# Refining an antibody against a Bacteroidota NIL domain-containing protein

The target, a NIL domain-containing protein from Bacteroidota: MKLNLLSCDAQRPDRRAIANCIVAISSNISESLSNELTGILLEGDAVEIEIEDKDTASALRALRKLDIDYEIIE

The starting antibody Fv, numbered sequentially along each chain: VH: QVQLVESGGGVVQPGRSLRLSCAASGFTFEYAIMHWVRQTPDRGLEWVAIIEDDGSEKFYADSVKGRFTISRDNYKNTLYLQMNSLRAEDTAVYFCARAADSERSRFNLKYWGQGTLVTVSS VL: DIQMTQSPSTLSASVGDRVTITCRASQSIYDNLAWYQQKPGKAPKLLIYKASRLYTGVPSRFSGSGSGTEFTLTISGLQPDDFVTYYCLQYNSPGTFGQGTKVEIK

Predicted structure:
Amino acid sequence: MKLNLLSCDAQRPDRRAIANCIVAISSNISESLSNELTGILLEGDAVEIEIEDKDTASALRALRKLDIDYEIIE
Amino acid sequence: QVQLVESGGGVVQPGRSLRLSCAASGFTFEYAIMHWVRQTPDRGLEWVAIIEDDGSEKFYADSVKGRFTISRDNYKNTLYLQMNSLRAEDTAVYFCARAADSERSRFNLKYWGQGTLVTVSS
Amino acid sequence: DIQMTQSPSTLSASVGDRVTITCRASQSIYDNLAWYQQKPGKAPKLLIYKASRLYTGVPSRFSGSGSGTEFTLTISGLQPDDFVTYYCLQYNSPGTFGQGTKVEIK
């Protein structure tokens, strides 16, 4: 499943938690790449990630709890 | 494409009940936070109810609390509004809407249906 | 509940004009403010969220600004299709709509 991460709506985004979440839910994103994607997202640009289908509900809830707005791409 | 289609509106007498349905397609309904919003020409847009993606939490405007129940069936991709003890002031066009997916923005309404008219009159 | 005061109620303008619509919140909503466009007989459509972010597919003549309690929608170079009604929504839970602004042709 592909996701377009649109924004983080938190007033004080937890950059470390966001980067850790992206690594945890994506099997193909390194810690280094996740830190870069998190920076891009927090500057107001959308980023695309791929997550595994079998854990989709928990992944989406984790993103929601971090105040990340996303869009599912198919 | 995202589609939301409301149904179940009609003319009913005060004190009666109606059940509205909203059929969803073009997105993964079971992951979406859903709302009901109503509109009249003189009062404008009014938020009515919200339901979480799994149905675990529901919240209502004070004007409908205790009379209206929001529910969902994630197998049928359908949102419901059970409206009991209807009053004349409940006369409105009722929209279902899909929220933004972040917890902070869950009242930001990205997609709307076309609405269904409910008229409560003698 | 957070109250939203939207002004003006009605606005007369010509094609090509620049117009500004204002919403004021009774308490700080930070940047949790959306703008909607509604054509007669249709559902509202999202234009702007997070006070200033343009929603996908919305023309760049629409822009939003503000934070805290005061917010504006600006339409630069009005087009014929823009002579419709606009609403603000604060979404700092629960949601509250402004009363609407009808933009009419002069």

The structures here are modeled, so every binding effect is a prediction rather than a measurement.

## Round 1: light-chain R53->F

The starting design, the first parent, has no reliable pose, so the contacts of R53 in CDR-L2 are unknown. Is predicted binding enhanced by R53->F?

No, it is essentially unaltered. The pose stays uncertain, and the parent is kept.

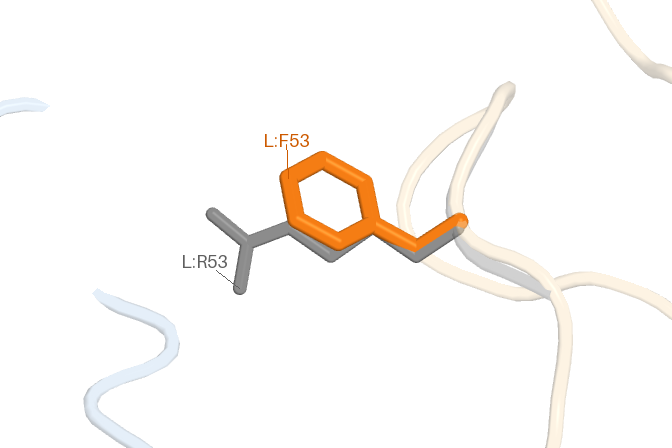
Light-chain R53->F, with the old binder overlaid on the new pose, the old side chain gray, the new one orange and no target residue (blue in other close-ups) near enough to draw. Each close-up shows one of several predicted models, with close polar atoms joined by dashes; the discussion ignores those that don't recur across predictions.

## Round 2: heavy-chain S102->A

S102 in CDR-H3 likewise has no dependable contacts. Is the S102->A variant expected to bind worse?

No, far better, and it becomes the parent. A102 nestles against target D9, D67 and D69. Removing the hydroxyl probably lets the loop sit closely without burying a polar group.

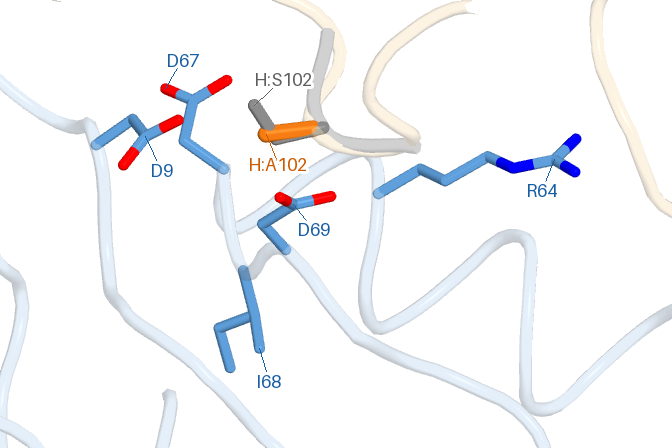
Heavy-chain S102->A with target D9, R64 and D67 to D69.

## Round 3: heavy-chain A99->G/D101->A

In CDR-H3, A99 has no lasting contact. D101 touches target Y70 and makes a backbone hydrogen bond with D69, whose negative charge lies near its own. Does this pair raise, lower or preserve predicted affinity?

It raises it greatly, and both swaps carry forward. A101 keeps the backbone bond and rests against target R64 and Y70, while G99 makes no stable contact. Relief of charge repulsion is plausible, though the swaps are not tested separately.

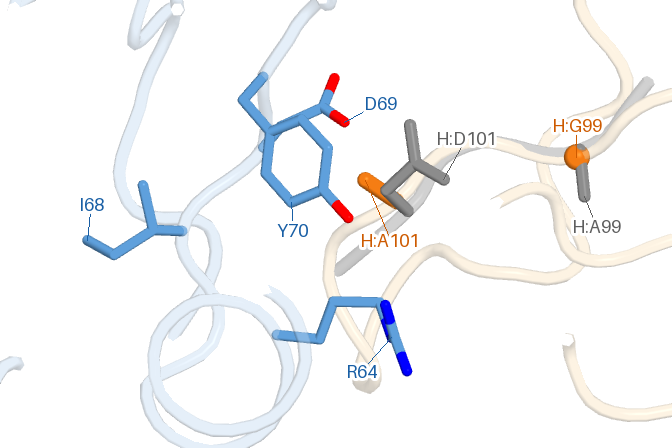
Heavy-chain A99->G/D101->A with target R64 and I68 to Y70.

## Round 4: heavy-chain R104->K/S105->Y

R104 in CDR-H3 hydrogen-bonds to the backbone of target D9, touches A10 and Q11, and bonds to D67 through its own backbone. S105 hydrogen-bonds to D9. Do these swaps loosen the modeled hold?

Yes, sharply, and the parent stays. The pose is no longer reliable. Lysine offers fewer hydrogen-bond donors and tyrosine may crowd D9, so either could be responsible.

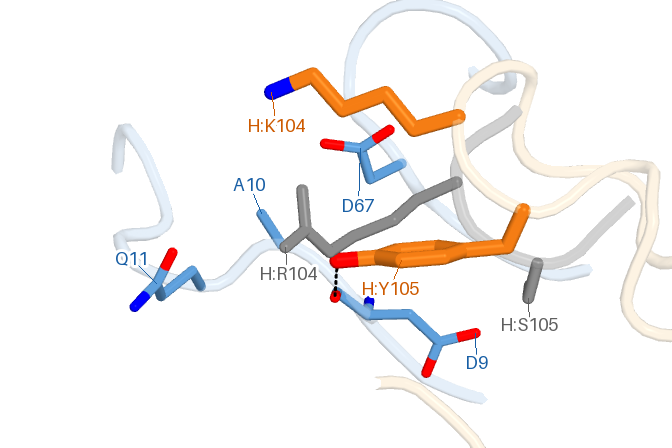
Heavy-chain R104->K/S105->Y with target D9 to Q11 and D67.

## Round 5: heavy-chain T28->Y

T28 in CDR-H1 only grazes target I72. Does T28->Y enhance computed binding?

No, it is about the same, so threonine stays. Y28 lies against target M1, I72 and E74 and hydrogen-bonds to the E74 backbone. Contacts with the target's chain ends may be too peripheral to matter.

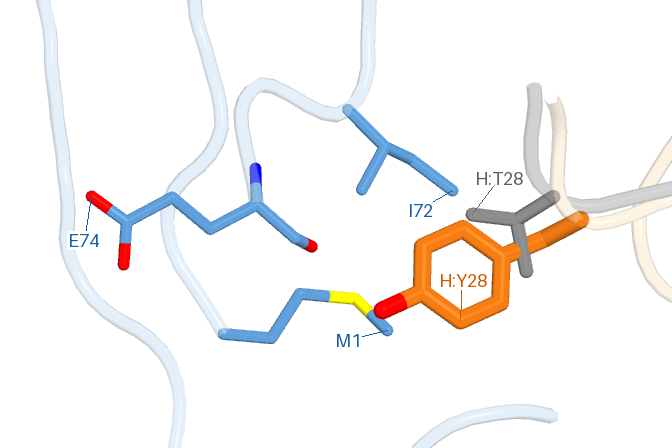
Heavy-chain T28->Y with target M1, I72 and E74.

## Round 6: heavy-chain A100->N/light-chain Y30->S

A100 in CDR-H3 brushes target D69, and Y30 in CDR-L1 leans on target Q11. Is this variant predicted to bind worse?

Yes, worse, and it is dropped. N100 gains a hydrogen bond to D69, but S30 scarcely reaches Q11. The cost could come from losing the ring or from crowding at 100.

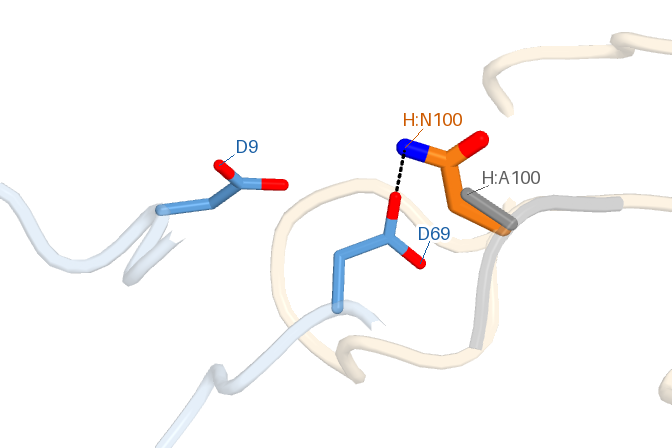
Heavy-chain A100->N with target D9 and D69.

## Round 7: heavy-chain A101->Q

A101 touches target R64 and Y70, with a backbone bond to D69. Is A101->Q affinity-enhancing, affinity-reducing or neutral in the model?

Affinity-reducing, so alanine stays. Q101 keeps the same contacts, which leaves the loss unexplained. A longer, flexible side chain may cost something to hold in place.

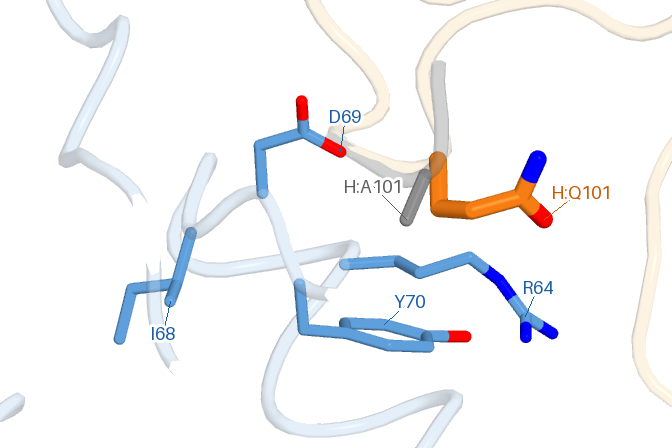
Heavy-chain A101->Q with target R64 and I68 to Y70.

## Round 8: heavy-chain R98->G

R98, at the base of CDR-H3, forms a salt bridge with target E71. Does R98->G reduce the predicted hold?

Yes, severely, and it is discarded. Glycine cannot form the bridge, and the one from heavy-chain K110 to E71 disappears too. The arginine probably both pairs with this acid and supports the loop.

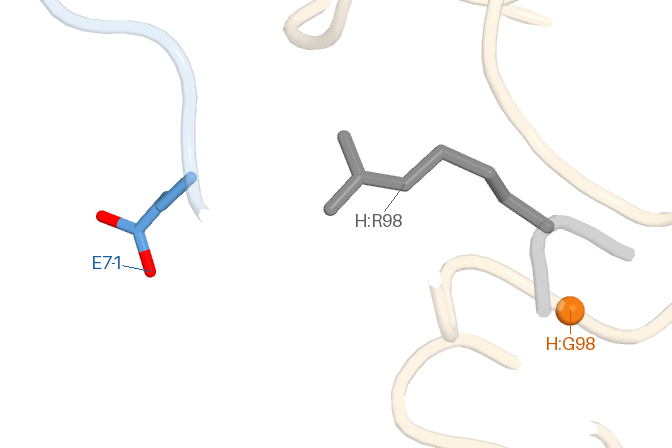
Heavy-chain R98->G with target E71.

## Round 9: heavy-chain K110->R

K110 in CDR-H3 forms salt bridges with target D69 and E71. Is modeled binding enhanced by K110->R?

No, it is diminished, and lysine stays. R110 pairs only with D69. The charge is unchanged, so lysine's compact tip presumably fits better between the acids.

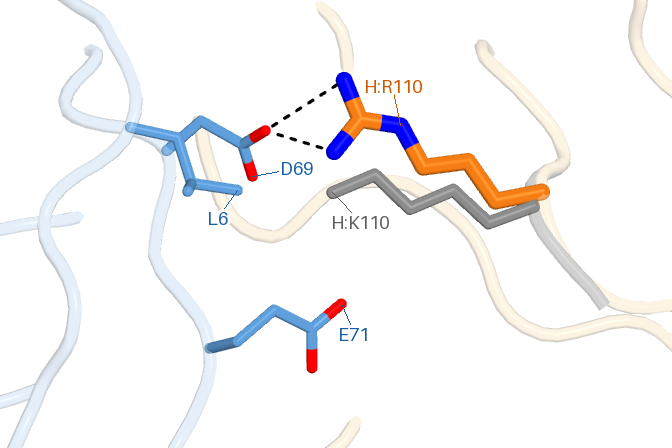
Heavy-chain K110->R with target L6, D69 and E71.

## Round 10: heavy-chain R104->Y/light-chain Y30->H

R104 spans target D9 to Q11 and D67, while Y30 rests on Q11. Is this variant expected to bind worse?

Yes, worse, so the parent stands. H30 still meets Q11. Y104 keeps A10 and D67 but loses Q11 and the bond to the D9 backbone. That suggests a cost at 104, although histidine may contribute.

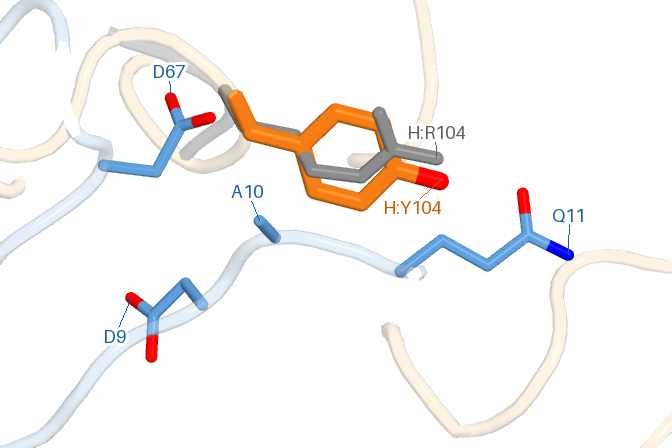
Heavy-chain R104->Y with target D9 to Q11 and D67.

## Round 11: heavy-chain T28->M

The parent's T28 makes only glancing contact with target I72. How does T28->M affect predicted affinity?

It is roughly neutral and is not adopted. M28 touches target M1 and I72. As with tyrosine, extra contact at this edge seems to add little.

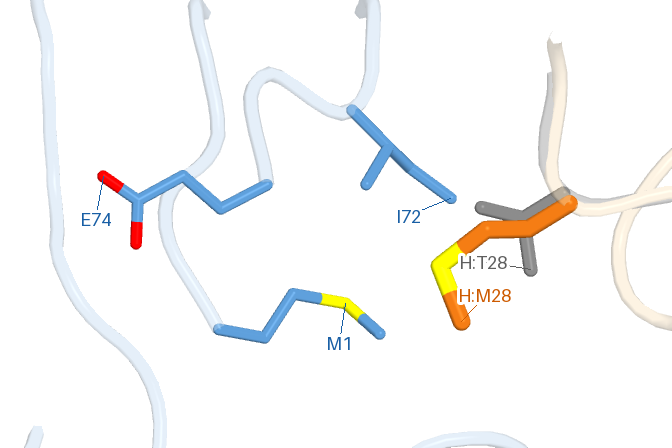
Heavy-chain T28->M with target M1, I72 and E74.

## Round 12: heavy-chain A100->G

A100 hardly reaches target D69. Does A100->G weaken the computed hold?

Yes, greatly, and alanine is kept. G100 grazes D69 just as lightly, but contacts shift elsewhere: heavy-chain E52 and E103 gain salt bridges with target R64, while A101 loses its packing there and R106 brings a like charge close. A second glycine beside G99 may leave the loop too flexible.

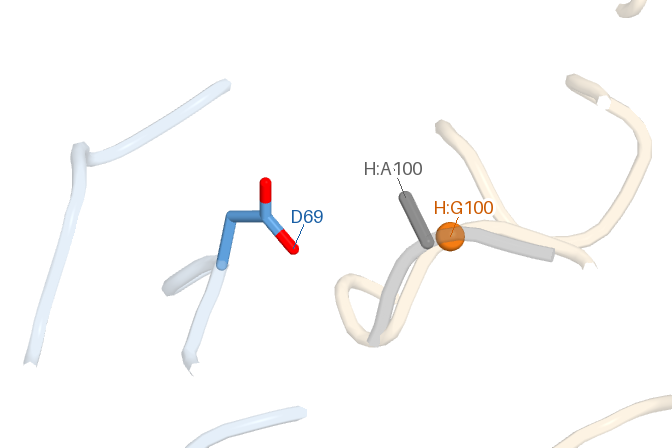
Heavy-chain A100->G with target D69.

## Round 13: heavy-chain R104->F

R104 reaches target D9, A10 and Q11 as well as D67. Is predicted binding enhanced by R104->F?

No, it is greatly diminished, and the parent stays. F104 retains only the D67 contacts. This single swap shows that the position matters, probably because arginine's long reach and hydrogen-bond donors suit this polar, acidic patch.

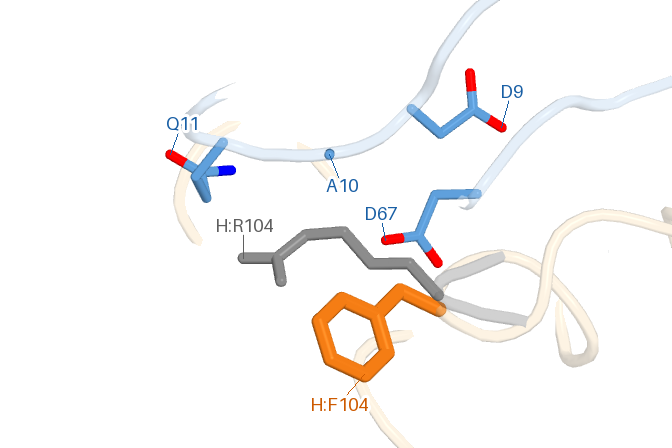
Heavy-chain R104->F with target D9 to Q11 and D67.

## Round 14: light-chain N32->Y

N32 in CDR-L1 has no consistent contact with the target. Is the N32->Y variant expected to bind worse?

No, better, and it becomes the parent. Y32 lies against target Q11, hydrogen-bonding to it and to the backbone at D9 and Q11. Light-chain D31 also gains a bond to Q11, and heavy-chain A102 a backbone bond to target D69. Tyrosine apparently spans a gap that asparagine cannot.

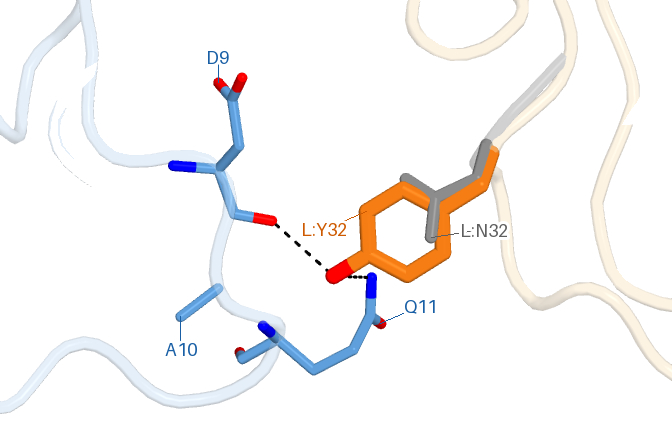
Light-chain N32->Y with target D9 to Q11.

## Round 15: heavy-chain T28->Y/light-chain K50->N

T28 skims target I72, and K50 in CDR-L2 sits against target D9. Does the pair raise, lower or preserve modeled affinity?

It roughly preserves it, and neither swap is kept. Y28 again meets target M1, I72 and E74, and N50 hydrogen-bonds to D9. Light-chain R53 loses a salt bridge with D9, and Y32 its bond to the Q11 backbone, so gains and losses may cancel.

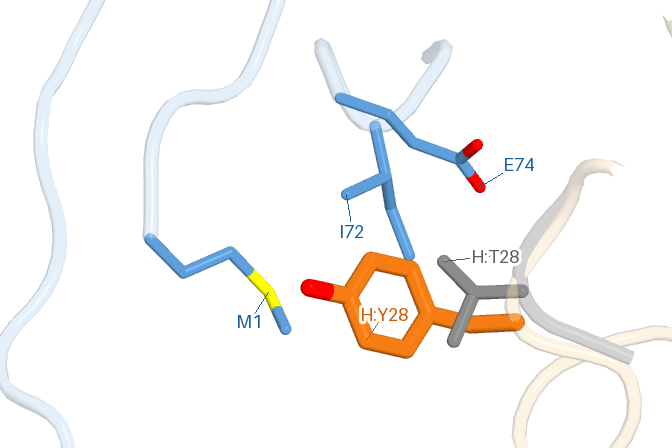
Heavy-chain T28->Y with target M1, I72 and E74.

## Round 16: heavy-chain A102->Y

A102 fits against target D9, D67, I68 and D69, with a backbone bond to D69. Does A102->Y reduce the predicted hold?

Yes, by a wide margin, so alanine stays. Y102 touches the same residues and hydrogen-bonds to D9, but heavy-chain positions 101 and 102 both lose their backbone bonds to D69. The ring probably pushes the loop out of register.

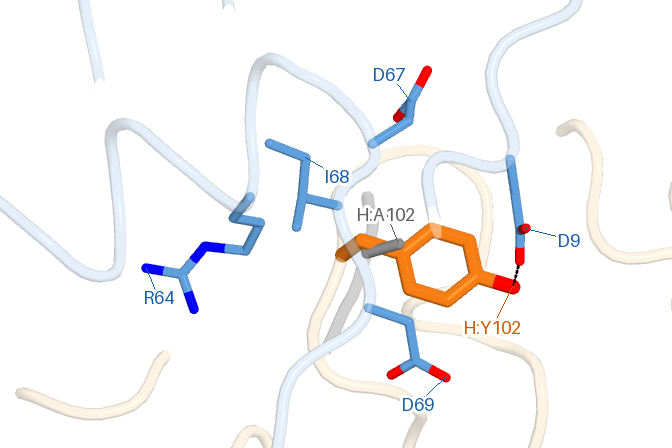
Heavy-chain A102->Y with target D9, R64 and D67 to D69.

## Round 17: heavy-chain A101->W

A101 lies against target R64 and Y70 and bonds to D69 through its backbone. Does A101->W enhance computed binding?

No, it diminishes it, and the parent stands. W101 keeps those contacts and adds packing and a hydrogen bond at target L60. However, heavy-chain A102 loses its bond to D69, and D53 its salt bridge with R64. Together with glutamine, this suggests the site favors a small residue.

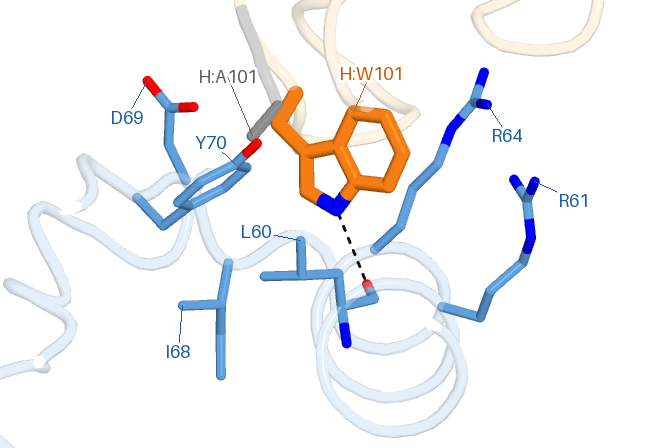
Heavy-chain A101->W with target L60, R61, R64 and I68 to Y70.

## Round 18: heavy-chain A102->S/light-chain Y32->N

A102 sits among target D9 and D67 to D69, while Y32 bonds to target D9 and Q11. Is this variant predicted to bind worse?

Yes, far worse, and it is set aside. S102 hydrogen-bonds to D9 but lacks the backbone bond to D69, and N32 loses hold of the target. Each swap undoes a gain made on its own earlier, so both probably contribute.

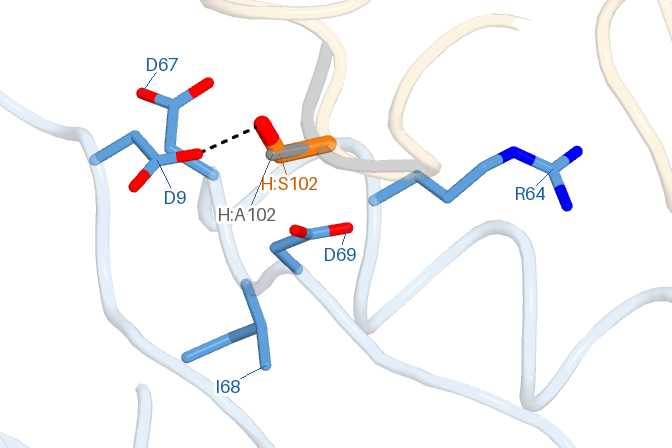
Heavy-chain A102->S with target D9, R64 and D67 to D69.

## The resulting design

The best design comes from round 14 and carries heavy-chain A99->G/D101->A/S102->A and light-chain N32->Y. It has a confident modeled interface and is predicted to bind far better than the start.

Its sequence: VH: QVQLVESGGGVVQPGRSLRLSCAASGFTFEYAIMHWVRQTPDRGLEWVAIIEDDGSEKFYADSVKGRFTISRDNYKNTLYLQMNSLRAEDTAVYFCARGAAAERSRFNLKYWGQGTLVTVSS VL: DIQMTQSPSTLSASVGDRVTITCRASQSIYDYLAWYQQKPGKAPKLLIYKASRLYTGVPSRFSGSGSGTEFTLTISGLQPDDFVTYYCLQYNSPGTFGQGTKVEIK

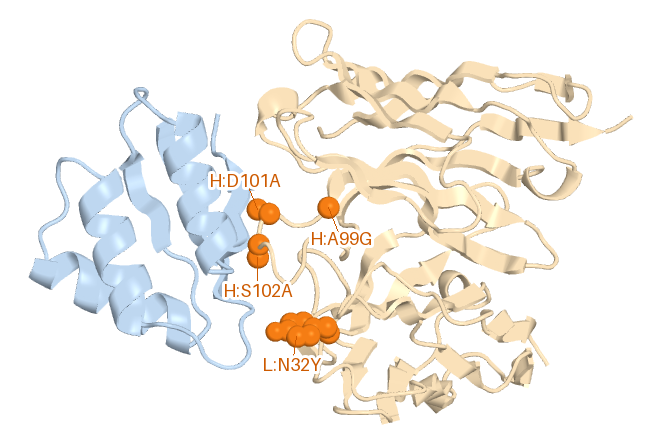
The whole complex, with the target pale blue, the binder pale orange and side chains that differ from the start as orange spheres.

## What this target wants

The predictions favor a CDR-H3 lying close against target D67 to E71. Heavy-chain A101 and A102 are small and nonpolar, which seems to let their backbones bond to D69. Alanine is also favored at 100, probably for loop shape. Heavy-chain R98 pairs with target E71, and K110 with both D69 and E71. Arginine is preferred at heavy-chain 104, although in the final model it contacts only D67.

Target D9 to Q11 suits hydrogen-bonding side chains, notably light-chain Y32, supported by light-chain Y30, D31, K50 and R53 and heavy-chain S105. On the target's helix, R61, R64 and K65 meet the acidic heavy-chain D53, D54 and E103, while heavy-chain Y31 covers T56, A57 and L60. These helix partners are never swapped, so their importance is untested.

In the heavy chain, the predictions argue against glycine at 98 or 100, larger or polar residues at 101 and 102, aromatics at 104 and arginine at 110. Enlarging position 28 adds contacts without a clear predicted gain.